Mutating a nanobody against a NIL domain protein from Zeaxanthinibacter

The target was a NIL domain-containing protein from Zeaxanthinibacter, and the sequence used may be just one domain of it. The binder was a nanobody (VHH) of 124 residues.

Target sequence: MKVLAHVKDFSSISDKMKIQRNLSKIMNVRILDSDLHTQALTILCGNEFALEQAIRELDRIGLPATFQVLNGQKRSSERSPQPVI

Starting nanobody: QVQLQESGGGLVQPGGSLRLSCAASGRTSSGYYSGWFRQAPGKGREFVASIRWDGGSTDYTDSVKGRFTISRDNAKNTMYLQMNNLKPEDTATYYCARLLTSDREYTESTVYHWGQGTQVTVSS

Co-folded model of the target and the binder:
Amino acid sequence: MKVLAHVKDFSSISDKMKIQRNLSKIMNVRILDSDLHTQALTILCGNEFALEQAIRELDRIGLPATFQVLNGQKRSSERSPQPVI
Amino acid sequence: QVQLQESGGGLVQPGGSLRLSCAASGRTSSGYYSGWFRQAPGKGREFVASIRWDGGSTDYTDSVKGRFTISRDNAKNTMYLQMNNLKPEDTATYYCARLLTSDREYTESTVYHWGQGTQVTVSS
Repeated sequence: MKVLAHVKDFSSISDKMKIQRNLSKIMNVRILDSDLHTQALTILCGNEFALEQAIRELDRIGLPATFQVLNGQKRSSERSPQPVI
Repeated sequence: QVQLQESGGGLVQPGGSLRLSCAASGRTSSGYYSGWFRQAPGKGREFVASIRWDGGSTDYTDSVKGRFTISRDNAKNTMYLQMNNLKPEDTATYYCARLLTSDREYTESTVYHWGQGTQVTVSS
């Protein structure tokens, strides 16, 4: 599953290195992208356990987050409001 | 596949008490935060209470502080909401939820698993 994480305290290259180091140790978690300017991570989680470990680890290192599971970019409209989303 | 099932709802007089339970079917992940939301007729679902997976942190919406207590029993994979001094404005369908937030953003968009709902009616 592909996850967009908003990390409200993500503000420095030091934070970026902490995220990369600590999330890389979690089985079935892979960082696809991280962006300081939007305070966002894109990650792949292999299952719900990996998802929960990732959010737990981010909280442990002082970078609490809110996750959104993405339904795929090409088809955001289906069970959502309007046809193009 | 997680299934969450609430129980313990019912009709109660003002000032009364109820205890809601939320059981997960099968052996599932514990979630990071779990909580309770409620929906009154004609309104959206609103946050009521949350508890961290280890029981070490809880939050409550202001209108229930001092009256409601959230707890969990990890051995039974069950979460509870003790509701005391119930008022008519507490009348709602109560849903348990698993949350995808550690920054205390308790909204419907942060819920990744919903329960089926249990009705609580507070009326004389």

Numbering runs sequentially along each chain, with no antibody scheme applied. The site on the target combined a helical face (E48, F49, E52, I55, R56, D59), a strand (T66 to V69) and the loop residues K8, P64 and A65. The starting nanobody met the helix mainly with CDR1 and CDR2, while CDR3 ran along the strand and also reached the helix. Every structure here, and every gain, loss or lack of change, is a computational estimate and was not measured.

The first mutant, D103V/H113R in CDR3, was predicted to weaken binding. The binder's D103 had hydrogen bonded to target T66 and rested against P64, whereas valine, which has no polar side-chain atoms, only packed against K8 and P64. H113 had packed and hydrogen bonded with target E48, but arginine found no lasting contact despite its complementary charge. Either loss could have been responsible, and the starting design stayed the best so far.

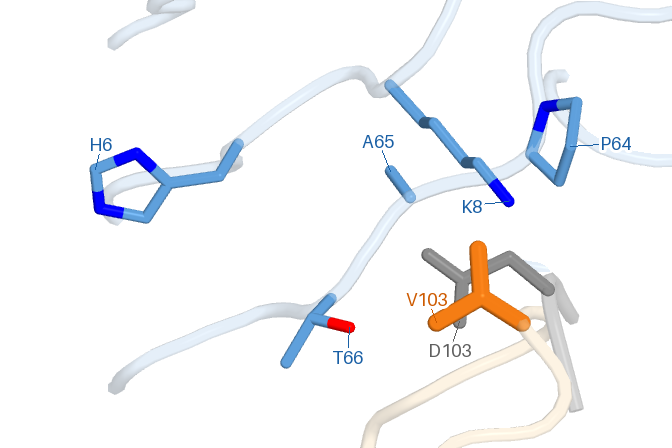
D103V near target K8, P64 and T66, with the old side chain in gray, the new one in orange and target residues in blue. The close-ups each come from a single predicted structure, whose polar contacts are dashed; the text goes by what most predictions agree on, which may be fewer bonds.

With Y112L, also in CDR3, the modelled interaction got much weaker. The tyrosine had hydrogen bonded to E52 on the target helix, and with leucine the nanobody could not be placed reliably. Leucine is shorter and has no hydroxyl, so the likely cost was a polar anchor on that glutamate.

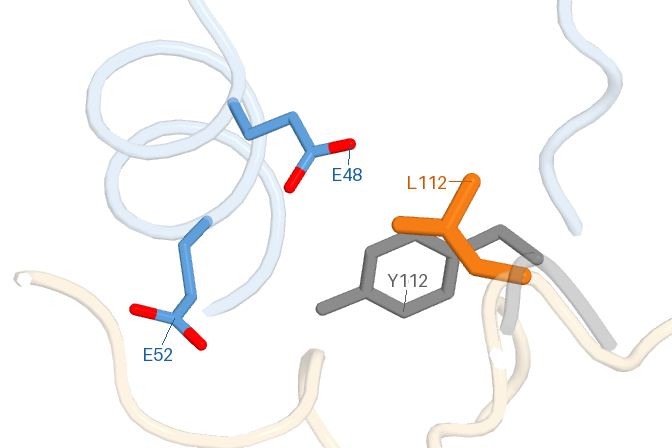
Y112L beside target E48 and E52.

S102K was strongly disfavored by the calculation. The binder's S102 lay against target D59 and hydrogen bonded to the backbone of A65 through both its own backbone and its hydroxyl. A lysine might seem a good partner for D59, but the mutant had no dependable binding mode. The position probably needed a short side chain that let the two backbones stay close.

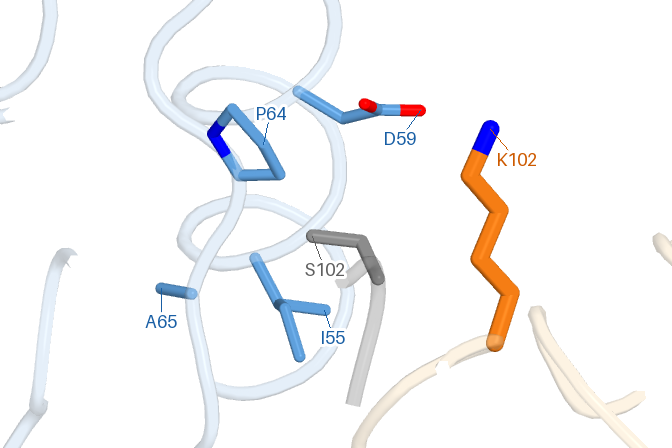
S102K laid onto the earlier design's pose, with target I55, D59, P64 and A65.

Predicted affinity fell sharply for the CDR1 pair S29R/Y32Q. S29 had hydrogen bonded to target E52, while Y32 had lain across I55, R56 and D59 and hydrogen bonded to D59. Both sets of helix contacts were altered at once and no clear complex emerged, so the damage could not be assigned to either mutation.

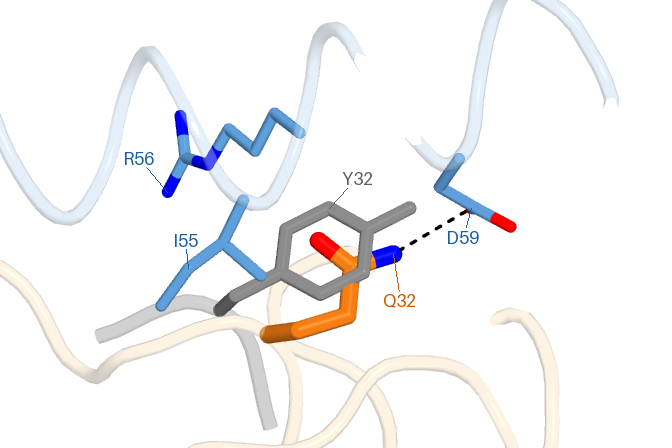
Y32Q with target I55, R56 and D59.

S102R made the modelled interface deteriorate, though less severely than lysine had. Again the nanobody's position was uncertain. Two long, positive side chains had now done worse than serine, which suggested that the close fit to target A65 was worth more than a possible salt bridge with D59.

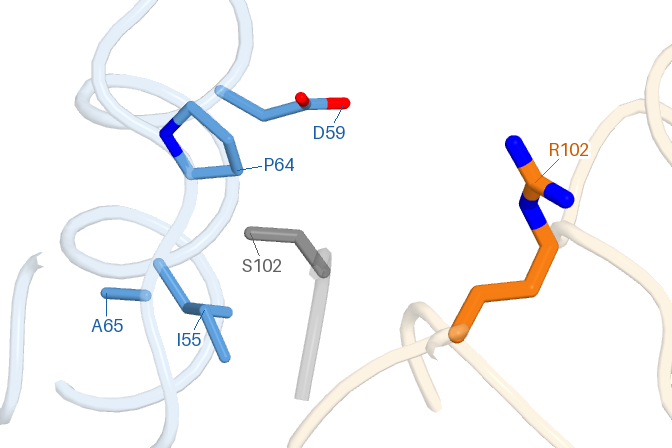
S102R superimposed on the earlier design's pose, near target D59, P64 and A65.

D103S left predicted affinity about the same. Serine kept the hydrogen bond to target T66 and packed against K8, P64 and A65, and the binder's E105 gained a hydrogen bond to T66. The negative charge at 103 therefore seemed dispensable. With no clear gain, the mutation was not carried forward.

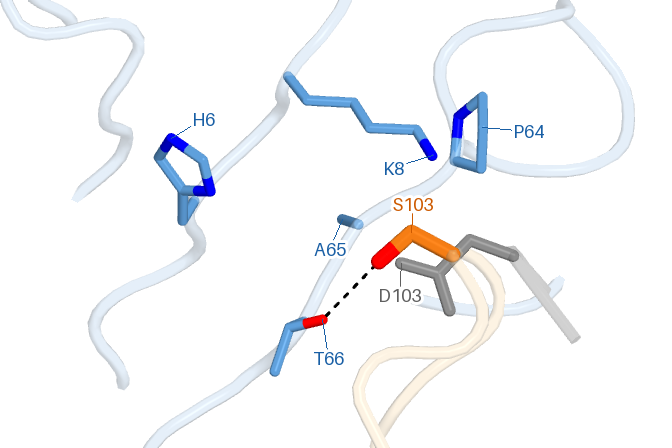
D103S among target K8, P64, A65 and T66.

The calculation heavily disfavored Y32R/Y112I. This removed the tyrosines that had hydrogen bonded to target D59 and E52, and the model offered no trustworthy arrangement in their place. Isoleucine lacks a hydroxyl just as leucine does, so position 112 might account for the result alone, leaving the effect of arginine at 32 unknown.

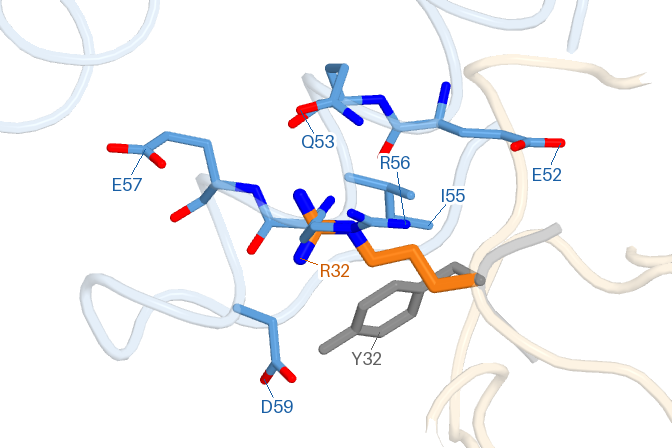
Y32R placed on the earlier design's pose, facing target E52, I55, R56 and D59.

Y32T/Y112L was likewise predicted to weaken binding greatly. The same tyrosines were gone from the target helix, and the complex was again poorly defined. Since Y112L had been very costly by itself, this mutant said little about threonine at 32.

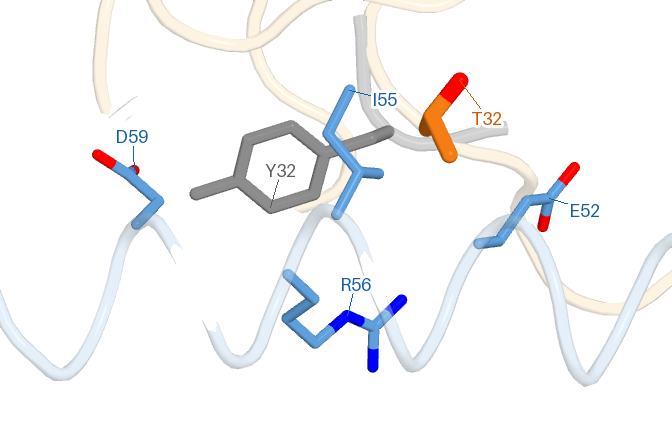
Y32T overlaid on the earlier design's pose, with target E52, I55, R56 and D59.

With Y32A, the modelled interaction got much stronger. Alanine kept only the packing against target I55, giving up the tyrosine's contacts with R56 and D59. Its neighbors took those over: the backbone of binder G31 hydrogen bonded to R56, and Y33 and W53 packed against D59. My inference is that removing the ring let CDR1 settle more closely onto the helix. A residue with many contacts can still stand in the way of a better arrangement. Y32A became the best design so far.

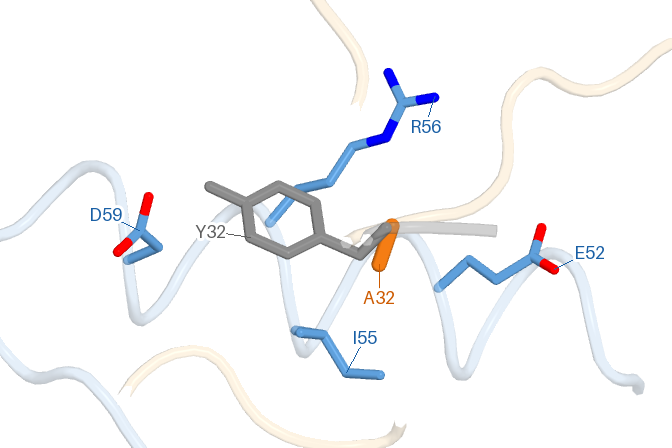
Y32A against target E52, I55, R56 and D59.

Repeating Y112L on this new background caused a large decrease in predicted affinity. Here the tyrosine had packed against target E48 and E52 as well as hydrogen bonding to E52, and leucine once more left the nanobody without a well-defined position. The improved CDR1 apparently could not make up for losing it.

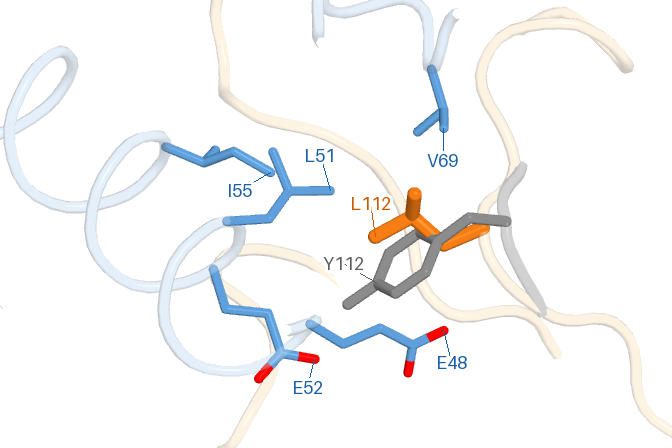
Y112L mapped onto the earlier design's pose, near target E48, L51, E52 and I55.

The modelled interface deteriorated badly with G31S. The glycine's backbone hydrogen bond to target R56 gave way to a serine hydrogen bond with Q53. Binder A32 moved from I55 to E52, Y33 picked up I55, and W53 lost D59. Those shifts suggested that even a small side chain displaced the loop, perhaps because the close fit relied on glycine's size or backbone freedom.

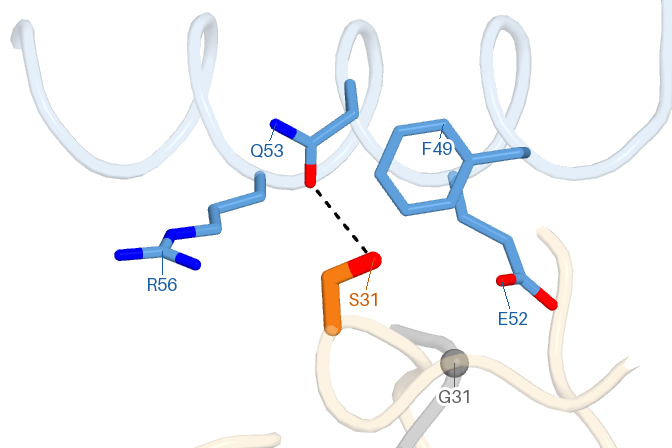
G31S with target F49, E52, Q53 and R56.

S29R/H113Q was predicted to make binding far weaker. In the best design so far, S29 touched target F49 and hydrogen bonded to E52, and H113 engaged E48. The mutant gave no reliable pose. Both mutants containing S29R, and both replacing H113, had now scored poorly, but none isolated either position.

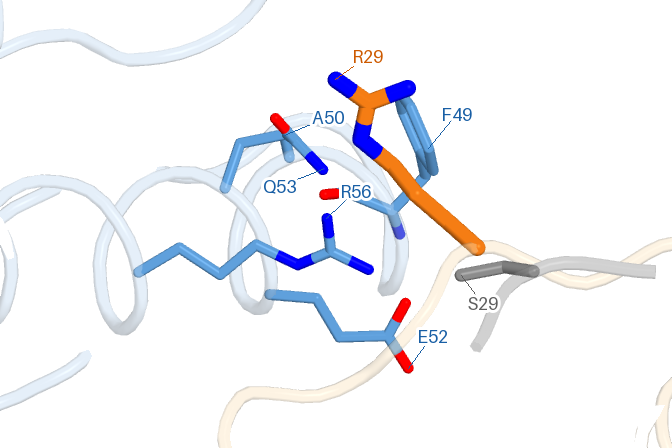
S29R laid onto the earlier design's pose, beside target F49, E52 and Q53.

For W53Q in CDR2, the modelled interaction got considerably weaker. Tryptophan had packed against target R56 and D59, while glutamine held no consistent contact. Binder R52 gained a salt bridge with D59 and A32 touched target E52, but the G31 bond to R56, the Y33 packing on D59 and the Y112 packing on E52 all disappeared. A broad aromatic ring suits an arginine side chain, and this one seemed to steady the surrounding interface too.

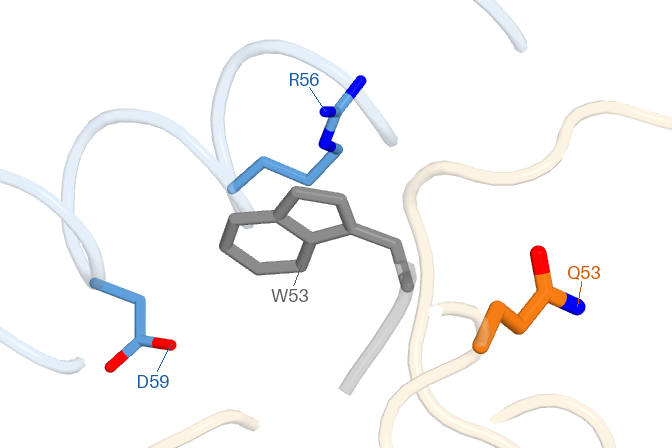
W53Q next to target R56 and D59.

A32E lowered predicted affinity by a wide margin. Alanine had sat against the hydrophobic I55 of the target, and with glutamate no convincing complex was found. A larger, negative side chain probably fitted poorly there, especially with the acidic E52 and D59 on the same helical face.

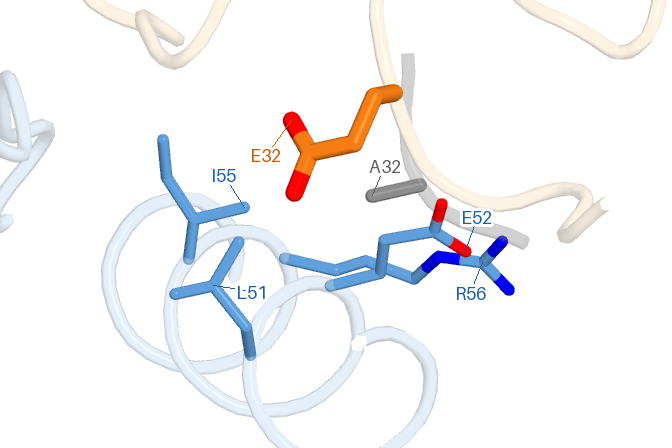
A32E superimposed on the earlier design's pose, with target L51, E52, I55 and R56.

S30R/L100M was predicted to strengthen binding. Position 30 in CDR1 only grazed target R56, as either serine or arginine. In CDR3, L100 had packed against target L51 and F67, and methionine packed along F67, Q68 and V69 while keeping the backbone hydrogen bond to F67. Binder T101 gained a hydrogen bond to the backbone of A65, and W53 lost its D59 contact. Flexible methionine lying along the strand is a plausible explanation, but neither mutation was tested alone. Both joined Y32A in the best design so far.

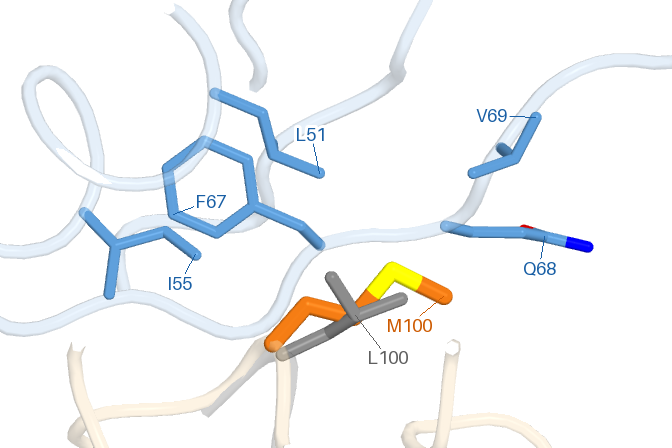
L100M with target L51, I55, F67, Q68 and V69.

S29G made no appreciable difference to the modelled interface. Glycine gave up the serine's packing against target F49 and its hydrogen bond to E52, so those contacts seemed to contribute little. If S29R had done harm earlier, added bulk or charge was a likelier cause than the missing hydroxyl. Serine was retained.

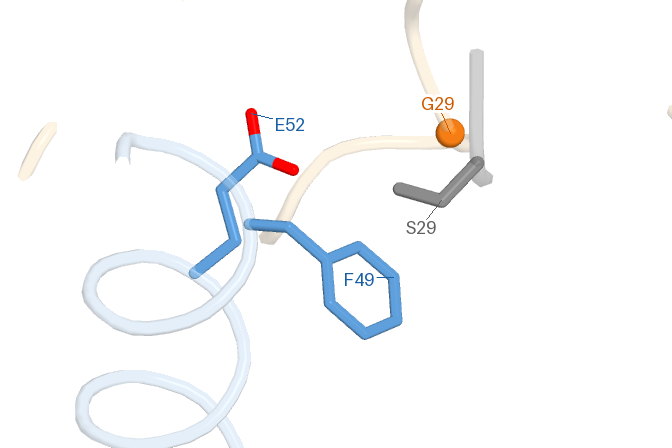
S29G near target F49 and E52.

The calculation strongly disfavored S29E/R98F. The binder's R98, in CDR3, had formed a salt bridge with target E52. Phenylalanine could not replace that, and glutamate at 29 would bring a like charge near the same residue. Either could explain why the nanobody had no settled position, and the pair did not distinguish them.

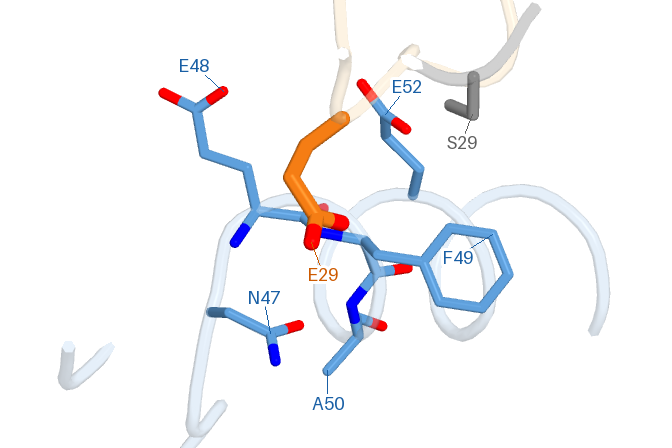
S29E overlaid on the earlier design's pose, with target E48, F49 and E52.

With T110L/Y112K, predicted affinity decreased steeply. T110 had only brushed target T66 and F67, whereas Y112 had been well engaged with E48 and E52. No credible binding mode remained. Given the other replacements at 112, losing the tyrosine was the likelier cause, and a positive charge near those glutamates did not rescue this pair.

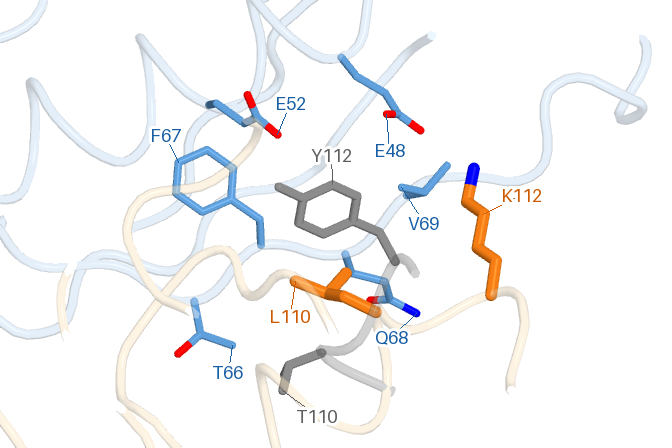
T110L/Y112K placed on the earlier design's pose, with target E48, E52, T66 and F67.

The best design overall was S30R/Y32A/L100M. Its predicted binding was much stronger than that of the starting nanobody, and its interface was modelled with confidence.

Final nanobody: QVQLQESGGGLVQPGGSLRLSCAASGRTSRGAYSGWFRQAPGKGREFVASIRWDGGSTDYTDSVKGRFTISRDNAKNTMYLQMNNLKPEDTATYYCARLMTSDREYTESTVYHWGQGTQVTVSS

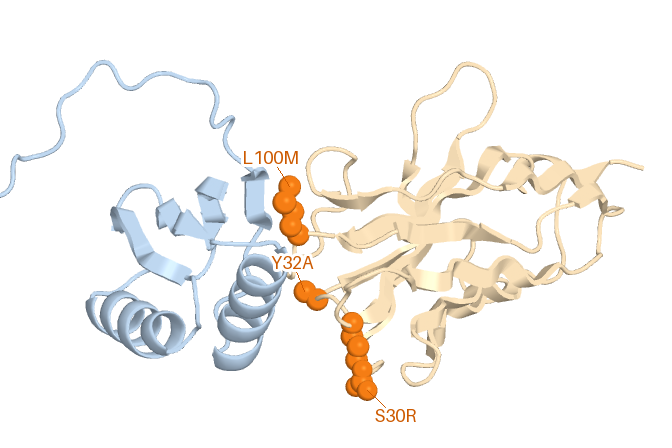
The whole final complex, with the target in pale blue, the binder in pale orange and the side chains that differ from the start as orange spheres.

On this target's helix, the predictions favored a close-fitting CDR1: glycine at binder position 31 to bond with R56 through its backbone, alanine at 32 against I55, and tryptophan at 53 in CDR2 to cover R56. Y33 engaged D59 in that arrangement, although it was never varied. At the acidic E48/E52 patch, they favored tyrosine at 112, which offers both a ring and a hydroxyl. R98 and H113 also looked worth keeping, though they were only changed in pairs.

Along the target's A65 to V69 stretch, the favored design paired backbone with backbone, using a small serine at 102 and a flexible hydrophobic residue at 100, where methionine came in together with R30. Position 29 tolerated glycine and 103 tolerated serine. The predictions argued against serine at 31, glutamate at 32, long positive side chains at 102, and giving up the aromatic rings at 53 or 112. A nearby opposite charge on the target was not enough to make a mutation favorable.